# Reshaping an antibody interface against a DUF2262 domain-containing protein

The starting design was an antibody Fv modelled against a DUF2262 domain-containing protein from a Planctomycetaceae bacterium, with the heavy chain supplying most of the interface. However plausible they seem, all structures and binding effects described here were computed, not measured.

Target sequence, possibly a single domain: MSRIYQDYEFVVAEASNRPVLQLLGLVFDDDGDDAPGVVYMQFADTLEWHRFFVQAHIGFWETYDDATIQEEFDDANENGDRLVDYGPLVGGLPRGLTSACSYVGEFDAANIRLTFDNGTSFVLASMEVDLDSRSHLKVSRADRTL

Starting design: VH: DVQLQESGPGLVKPSQSLSLTCSVTGYSSTLAVIRNWIRQFPGNKLEWMGYIIYGDITKYNPSLKNRVSITRDTSKNQFFLKLNSVTAEDTARYYCTRLWRRKTYWGQGTLVTVSA VL: DIVMTQSQKFMSTSVGDRVSITCKASQNIYNSVAWYQQKPGQSPKLLIYSASKRFTGVPDRFTGSGSGTDFTLTINNMKSEDLADYFCQQSVVTSTTFGAGTKLELK

Modelled complex:
């Protein structure tokens, strides 16, 4: 059964303190903007995927098995959309995720934050008080490794 | 390319319900898409009626909240407008739209006349 | 509700002119403005989104500017095919609203 959060604020307890294997963004081809429409995260321990996005000021967080997500990736590729690997933005993967939550940002809209074990904050944020899923990545890293 | 087509009766009697269908082709993802109904009155005034988004979450124009409902059928890539208790003031061209990252695709619009 | 005001209902112009159409929001809407062109018998066509970004296929003589509450659509080197109604729209809040429109006409 998929776990679903859809709200302005929530805590994803089932994502806390777990090793992340992949962190990907789906960038829709027709957008002209490099911000992801959806973020996908695979955990190394279960190989299940969590996906999340913001739309109409609401945060969405869902869980799926690998086969379902791979089908979605195949469909996106056929339509010319791009998967972008965000591992480098968080200091490389695999890496422990400390916490995941949604909170209300400066536009009275949901922002979804991942906090990694190296102190990196990865935020899928609303750019403006905007109804569509226009979002922005805000990443702050405490340390950079080569 | 995304294409939208409205369909439904062009003539509706007062006090009855108006029902329209929007059929969508050519889009690649249903995530992060806002599906709207917008109408244009004689004299060109545009009015947003409501939307349906992922998870079947709806929002309606407060002036229409108790008369309007929007639903969808994901298996057919369609969404629907129902407007209850219509009057002559509901005569308008009705558009369905698909909004993604501030880019809006419009159908051709269908004229609905409310007349006895 | 956010009121979008297009103070000029009609504008007379000539081919080759530079035309500016204004739109004022009743509160801060950042850059969340779209501009549409509508010709008789047609659906509105998106010209500008995010206040200043041109939609695919829109000629570069169309430019958008402004932020906050005051927005402008400018047509440089006006052509006869540009005679139409022009609408602004805000999408900052769930109840998106439109300006009443500005019709461009030939002198």
């Amino acid at each position: 059964m998929s776990r679903i959060y859809q709200d302005y604020e929530f805590v994803v307890a089932e994502a806390s303190n777990r090793p992340v294997l992949q962190l990907l963004g789906l960038v829709f081809d027709d957008d002209g903007d490099d911000a992801p429409g959806v973020v996908y995260m695979q955990f190394a321990d279960t190989l299940e995927w969590h996906r999340f996005f913001v739309q109409a000021h609401i945060g969405f967080w869902e869980t799926y098995d690998d086969a379902t997500i791979q089908e979605e990736f195949d469909d996106a590729n056929e339509n010319g959309d791009r998967l972008v690997d965000y591992g480098p933005l968080v200091g490389g993967l695999p890496r422990g995720l400390t916490s995941a939550c949604s909170y209300v940002g400066e536009f009275d809209a949901a922002n979804i934050r991942l906090t990694f074990d190296n102190g990196t904050s990865f935020v899928l944020a609303s750019m403006e008080v905007d109804l569509d899923s226009r979002s922005h990545l805000k990443v702050s890293r405490a340390d950079r490794t080569l | 390319d995304v294409q939208l087509q409205e369909s439904g009766p062009g003539l509706v009697k007062p006090s009855q319900s108006l029902s329209l269908t929007c059929s969508v082709t050519g889009y690649s993802s249903t995530l992060a898409v806002i599906r709207n109904w917008i109408r244009q009155f004689p004299g060109n005034k545009l009015e947003w009626m409501g939307y349906i988004i992922y998870g079947d979450i709806t929002k309606y124009n407060p002036s229409l909240k108790n008369r309007v409902s929007i639903t969808r059928d994901t298996s057919k890539n369609q969404f629907f407008l129902k407007l209850n208790s219509v009057t002559a003031e509901d005569t308008a061209r009705y558009y369905c739209t698909r909004l993604w990252r501030r880019k809006t695709y419009w159908g051709q619009g269908t004229l609905v006349t409310v007349s006895a | 509700d956010i009121v979008m005001t297009q103070s000029q209902k009609f504008m007379s112009t000539s081919v080759g002119d530079r035309v500016s159409i204004t739109c004022k929001a009743s509160q801060n809407i950042y850059n969340s403005v779209a501009w549409y062109q509508q010709k008789p018998g047609q659906s509105p066509k998106l010209l500008i989104y995010s206040a200043s970004k041109r939609f695919t296929g829109v000629p570069d003589r169309f430019t958008g500017s402004g932020s906050g509450t005051d927005f402008t659509l400018t047509i440089n080197n006006m052509k006869s095919e540009d005679l139409a109604d022009y609408f602004c729209q805000q999408s900052v809040v769930t109840s998106t609203t439109f300006g009443a429109g500005t019709k461009l006409e030939l002198k």

Binder residues carry H: or L: for the heavy or light chain, and target residues have no prefix. Numbering is sequential along each chain.

The first two heavy-chain loops lay across the target's strands, with H:Leu31 and H:Tyr54 against Phe53 and H:Ile57 against Phe60. The third reached acidic loops, where H:Arg101 formed a salt bridge with Asp31 and H:Arg102 paired with Glu128 and Asp130. The light chain met Val129 and Leu131.

## Trial 1: H:Ile57 to Thr

H:Ile57, in CDR-H2, rested against Gln6 and Phe60. Swapping it for threonine was predicted to be harmful. No reliable pose emerged, but a hydroxyl may have been a poor replacement for hydrocarbon beside Phe60.

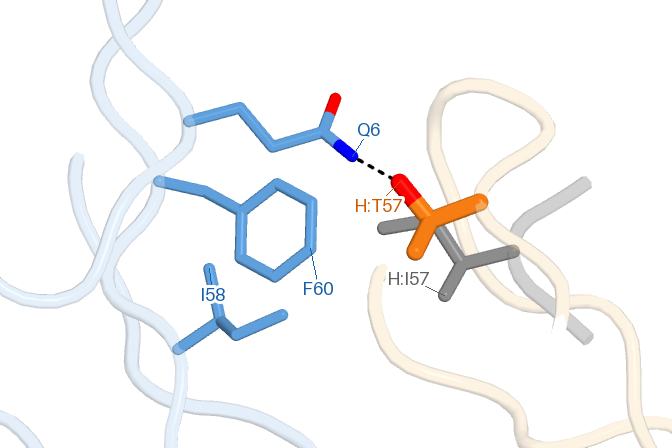
H:Ile57 to Thr, with the old side chain gray, the new one orange, and target residues Gln6, Ile58 and Phe60 blue. Here and below, any dashes link polar atoms that lie close in one sampled model; some don't hold up in repeat predictions, and the text doesn't count them.

## Trial 2: H:Tyr105 to Asn

H:Tyr105, in CDR-H3, had no consistent contact with the target. The predicted effect of asparagine was negative, and the binder's placement became uncertain. The contacts did not explain this, although the tyrosine may have supported its own loop.

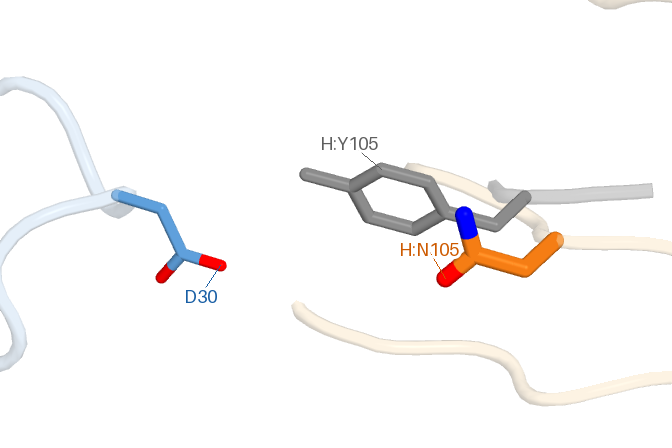
H:Tyr105 to Asn, shown with Asp30.

## Trial 3: L:Thr94 to Leu

In CDR-L3, L:Thr94 lay against Leu131. Leucine here was predicted to be harmful. The complex could not be modelled with confidence; perhaps the larger side chain did not fit.

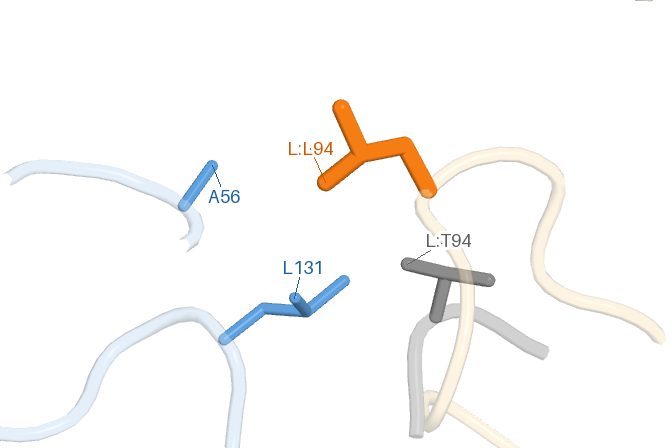
L:Thr94 to Leu, shown with Ala56 and Leu131.

## Trial 4: H:Ile34 to Ala

H:Ile34, in CDR-H1, touched Leu131 and Asp132. Trimming it to alanine had a negative predicted effect. There was no dependable pose to inspect, but a lone methyl group probably left that space underfilled.

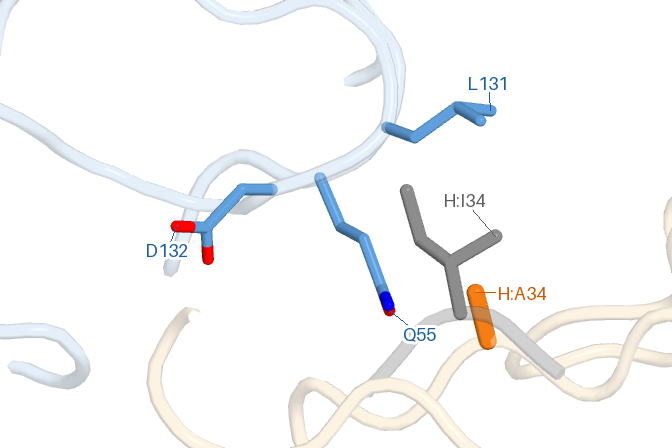
H:Ile34 to Ala, shown with Gln55, Leu131 and Asp132.

## Trial 5: H:Ile34 to Phe

The same isoleucine, against Leu131 and Asp132, became phenylalanine. This swap was predicted to be helpful and was carried forward. The ring kept those neighbours and added Gln55 and Ala56, while H:Arg101 gained contact with Phe28. Its bulk likely filled the space between the target's strand and loop.

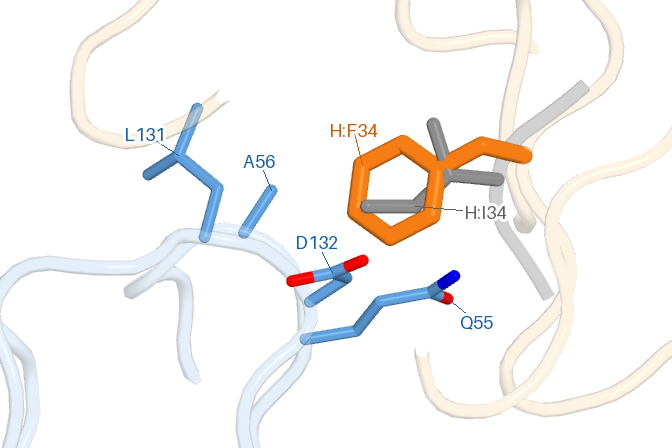
H:Ile34 to Phe, shown with Gln55, Ala56, Leu131 and Asp132.

## Trial 6: H:Tyr54 to His

H:Tyr54, in CDR-H2, hydrogen-bonded to Arg51, Glu62 and Tyr64 and leaned on Phe53, Phe60 and Glu62. The predicted effect of histidine was strongly positive, and it joined the best design so far. Histidine retained the packing and the Glu62 bond, gave up the other bonds, and added a backbone hydrogen bond to Gln55. The smaller ring may have let the loop sit more snugly, which could matter more than the lost bonds.

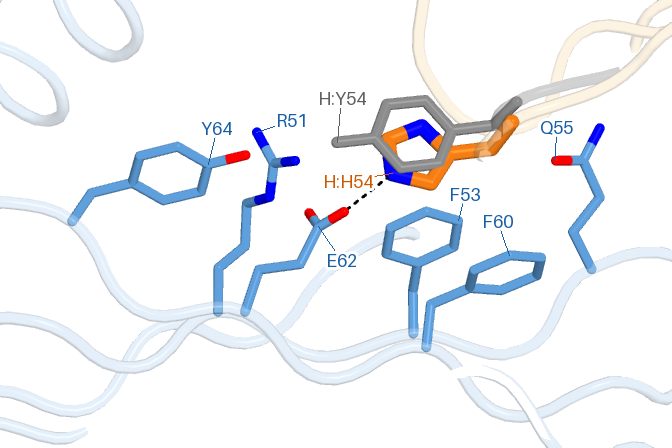
H:Tyr54 to His, shown with Arg51, Phe53, Gln55, Phe60, Glu62 and Tyr64.

## Trial 7: H:Val33 to Pro

The backbone of H:Val33, in CDR-H1, hydrogen-bonded to Gln55. Proline was predicted to be harmful. It only grazed Gln55, and the backbone bond passed to H:Ala32. Proline has no amide hydrogen and restricts the backbone, so it probably forced a less favorable arrangement.

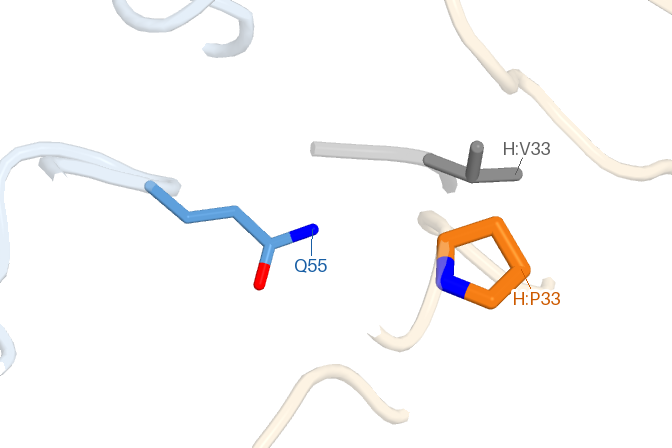
H:Val33 to Pro, shown with Gln55.

## Trial 8: H:Phe34 to Tyr

H:Phe34 sat among Gln55, Ala56, Leu131 and Asp132. Adding a hydroxyl gave a negative predicted effect. Tyrosine hydrogen-bonded to the backbones of Ala56 and Leu131, but both it and H:Leu99 lost contact with Asp132, which H:Arg102 now leaned on. The new bonds may not have repaid the cost of crowding the site and burying a polar group.

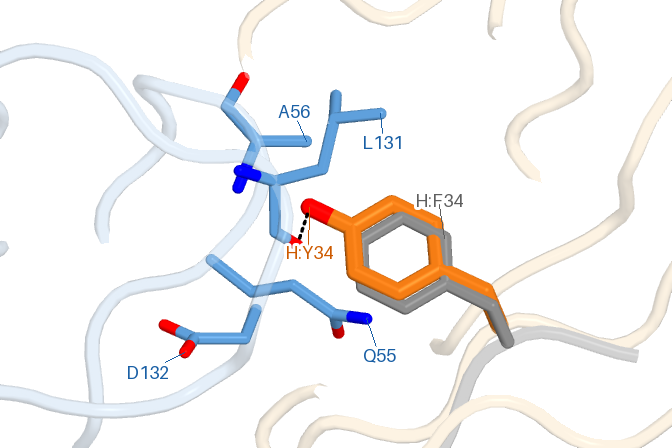
H:Phe34 to Tyr, shown with Gln55, Ala56, Leu131 and Asp132.

## Trial 9: H:Ile53 to Phe

H:Ile53, in CDR-H2, pressed against Gln55. Phenylalanine was predicted to be very harmful and left the binding mode unresolved. The ring was possibly too bulky for this spot.

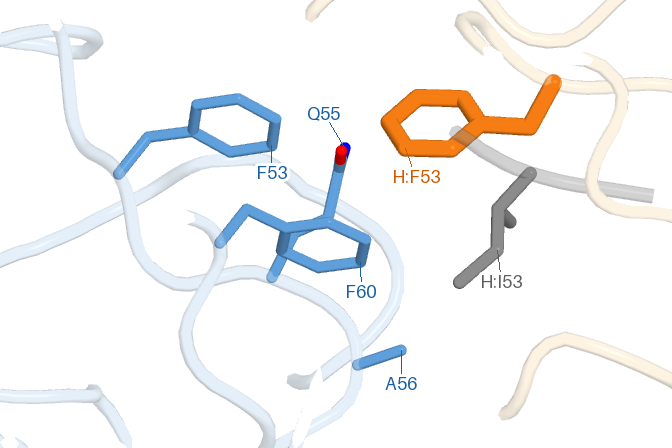
H:Ile53 to Phe, shown with the target's Phe53, Gln55, Ala56 and Phe60.

## Trial 10: H:His54 to Ser

H:His54 contacted Phe53 and Phe60 and hydrogen-bonded to Glu62 and Gln55. With serine, the predicted effect was strongly negative. Those contacts vanished, serine merely brushed Arg3 and Gln6, and H:Ile57 lost contact with Ile58. The ring had apparently helped hold the loop in place.

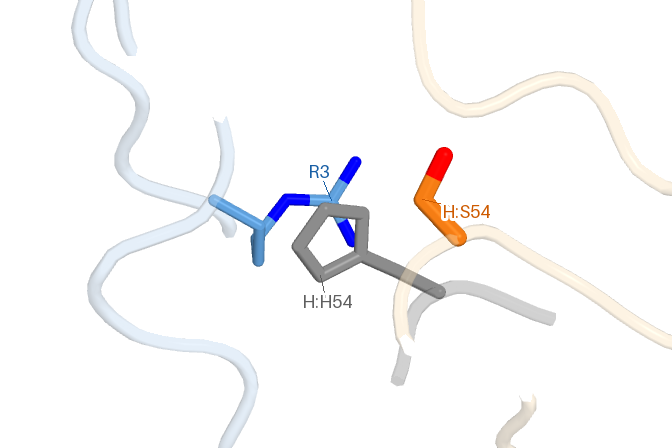
H:His54 to Ser, shown with Arg3 and with the old binder laid onto the new pose.

## Trial 11: H:His54 to Ile

Isoleucine next replaced the histidine beside Phe53, Gln55, Phe60 and Glu62. The swap was predicted to be very harmful, and no trustworthy pose resulted. Taken with tyrosine and serine, this suggested that the site preferred a compact ring able to hydrogen-bond, and that hydrophobic bulk was not enough.

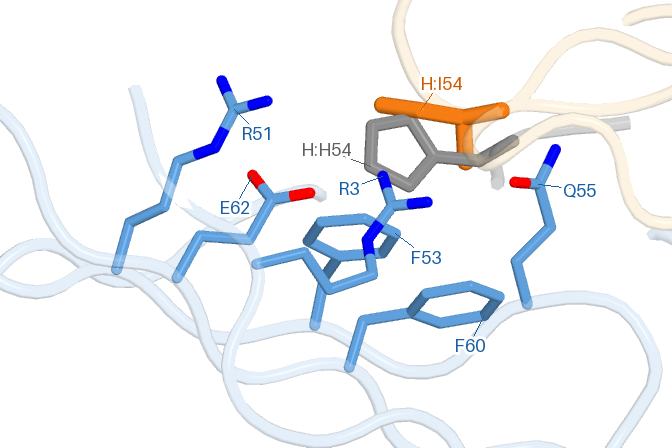
H:His54 to Ile, shown with Arg3, Arg51, Phe53, Gln55, Phe60 and Glu62.

## Trial 12: H:Arg101 to His

H:Arg101, in CDR-H3, touched Phe28 and formed a salt bridge with Asp31. Histidine had a negative predicted effect. It hydrogen-bonded to Asp31 and the Arg134 backbone and rested on Arg134, while H:Ala32 gained contact with Phe53. Being shorter and mostly neutral, it probably could not replace arginine's charge pairing.

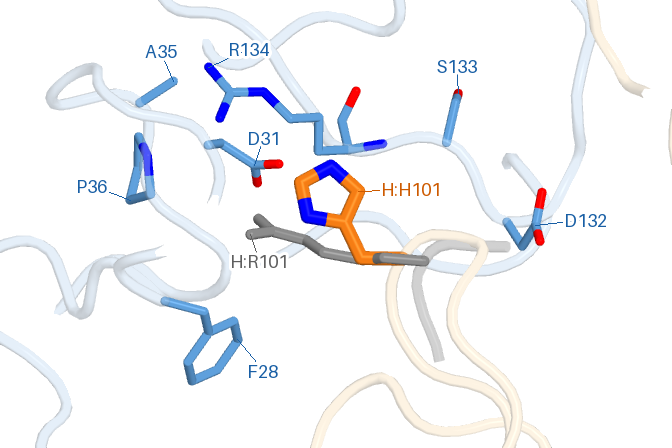
H:Arg101 to His, with target residues including Phe28, Asp31 and Arg134.

## Trial 13: H:Ile57 to Asp

In the best design so far, H:Ile57 lay on Ile58 and Phe60. Aspartate was predicted to be highly harmful. It made only glancing contact with Gln6 and Ile58; elsewhere, H:Arg101 gained a backbone hydrogen bond to Asp132 but neared the like-charged Arg134. A carboxylate is costly to remove from water, which likely made it ill-suited to this hydrophobic patch.

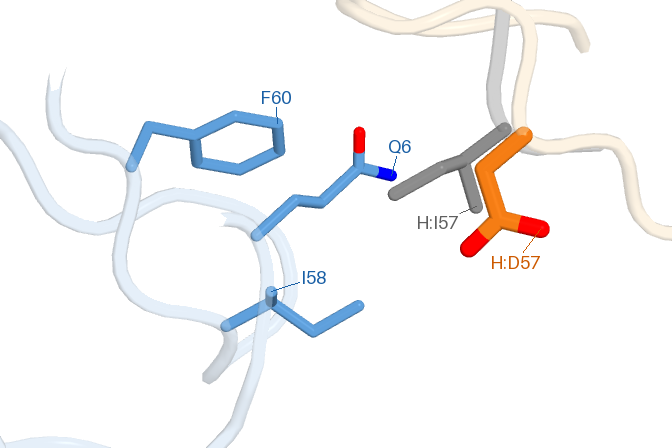
H:Ile57 to Asp, shown with Gln6, Ile58 and Phe60.

## Trial 14: H:Ser29 to His

At this stage H:Ser29, in CDR-H1, scarcely reached Asn79. The predicted effect of histidine was positive, and the swap was kept. The ring settled against Phe28 and hydrogen-bonded to Asp81. H:Arg102 also gained packing against Asp132, though H:Arg101 came close to Arg134. The longer side chain probably engaged surface that serine had left unused.

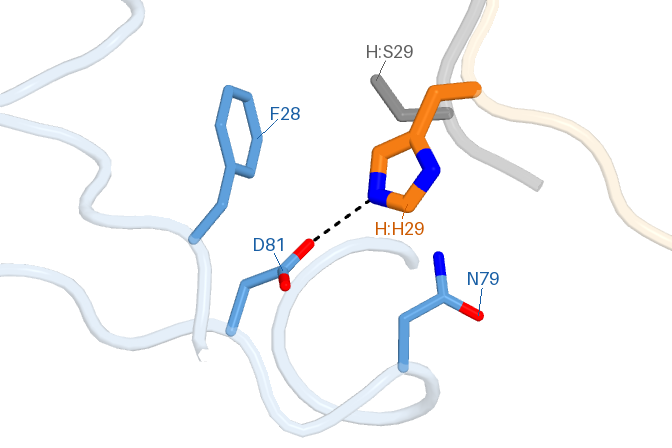
H:Ser29 to His, shown with Phe28, Asn79 and Asp81.

## Trial 15: H:Ile57 to Val

H:Ile57 now touched Gln6, Ile58 and Phe60. Valine was predicted to be harmless but offered no clear gain, so isoleucine stayed. Valine contacted only Phe60, while H:Trp100 reached Asp30 and H:Lys103 formed a salt bridge with Asp31. Given the threonine and aspartate results, a nonpolar side chain against Phe60 seemed to matter more than its exact length.

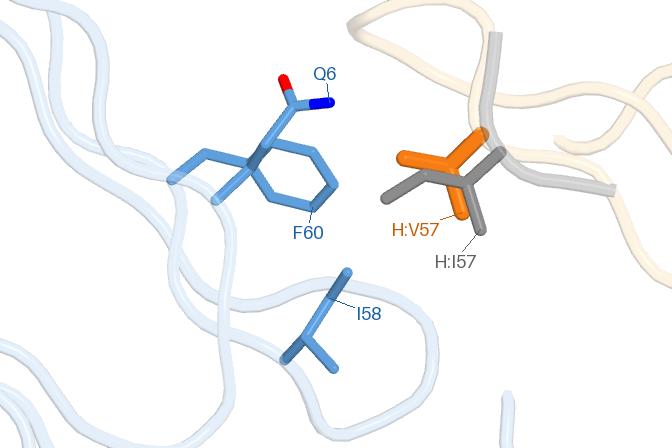
H:Ile57 to Val, shown with Gln6, Ile58 and Phe60.

## Trial 16: H:Leu31 to Ser

H:Leu31, in CDR-H1, nestled against Val38, Arg51 and Phe53. Serine had a strongly negative predicted effect. The binder could not be placed reliably, plausibly because the small polar residue removed a hydrophobic anchor.

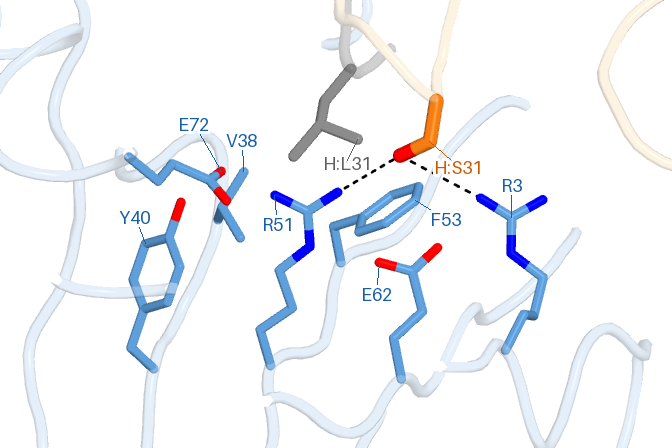
H:Leu31 to Ser, with target residues including Val38, Arg51 and Phe53.

## Trial 17: H:Ala32 to Leu

H:Ala32, also in CDR-H1, made only faint contact with Phe53 and Gln55. Leucine was predicted to be helpful and was retained. It fitted against Phe28, Gly37 and Phe53, while H:Tyr27 gained contact with Asp75 and H:Lys103 formed a salt bridge with Asp31. Leucine likely filled a hydrophobic gap that alanine was too short to occupy.

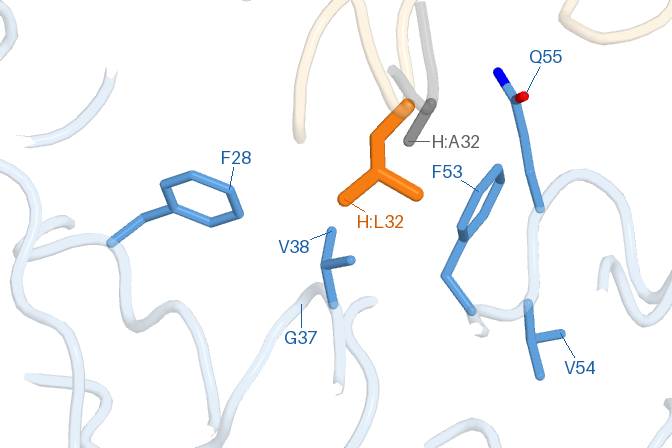
H:Ala32 to Leu, with target residues including Phe28, Gly37, Phe53 and Gln55.

## The resulting design

The overall best design combined H:Ser29 to His, H:Ala32 to Leu, H:Ile34 to Phe and H:Tyr54 to His. Relative to the start, the predicted effect was strongly positive, and the interface was modelled with confidence.

Final design: VH: DVQLQESGPGLVKPSQSLSLTCSVTGYSHTLLVFRNWIRQFPGNKLEWMGYIIHGDITKYNPSLKNRVSITRDTSKNQFFLKLNSVTAEDTARYYCTRLWRRKTYWGQGTLVTVSA VL: DIVMTQSQKFMSTSVGDRVSITCKASQNIYNSVAWYQQKPGQSPKLLIYSASKRFTGVPDRFTGSGSGTDFTLTINNMKSEDLADYFCQQSVVTSTTFGAGTKLELK

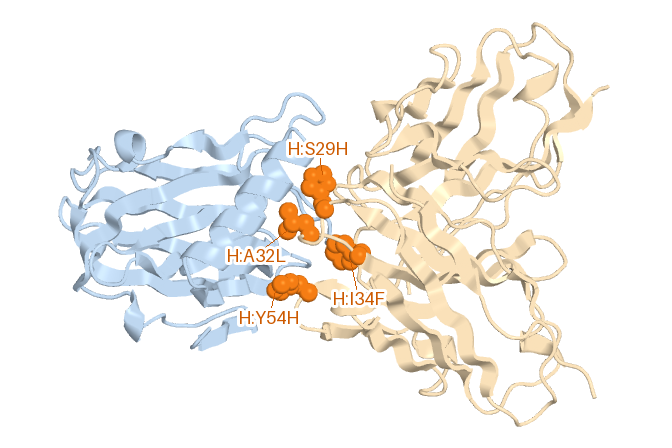
The final complex, with the target pale blue, the binder pale orange and the changed side chains as orange spheres.

## What this target wants from a binder

The predictions favored well-fitted nonpolar side chains over the target's strands and adjoining loops: leucines at H:31 and H:32 around Phe53, phenylalanine at H:34 between Gln55 and Leu131, isoleucine at H:53, and isoleucine or valine at H:57 against Phe60. They favored histidine at H:29 and H:54, where an aromatic neighbour and an acidic partner could be engaged together.

At the acidic loops, the models favored positive charge. H:Arg101 and H:Lys103 ended up paired with the Asp30, Asp31 and Asp33 cluster, and H:Arg102 with Glu128, Asp130 and Asp132, although only H:Arg101 was tested.

The predictions argued against small or polar replacements at the hydrophobic anchors, serine or isoleucine at H:54, proline at H:33, tyrosine at H:34, and extra bulk at H:53 or L:94. They also favored keeping H:Tyr105, even though it had no steady contact with the target.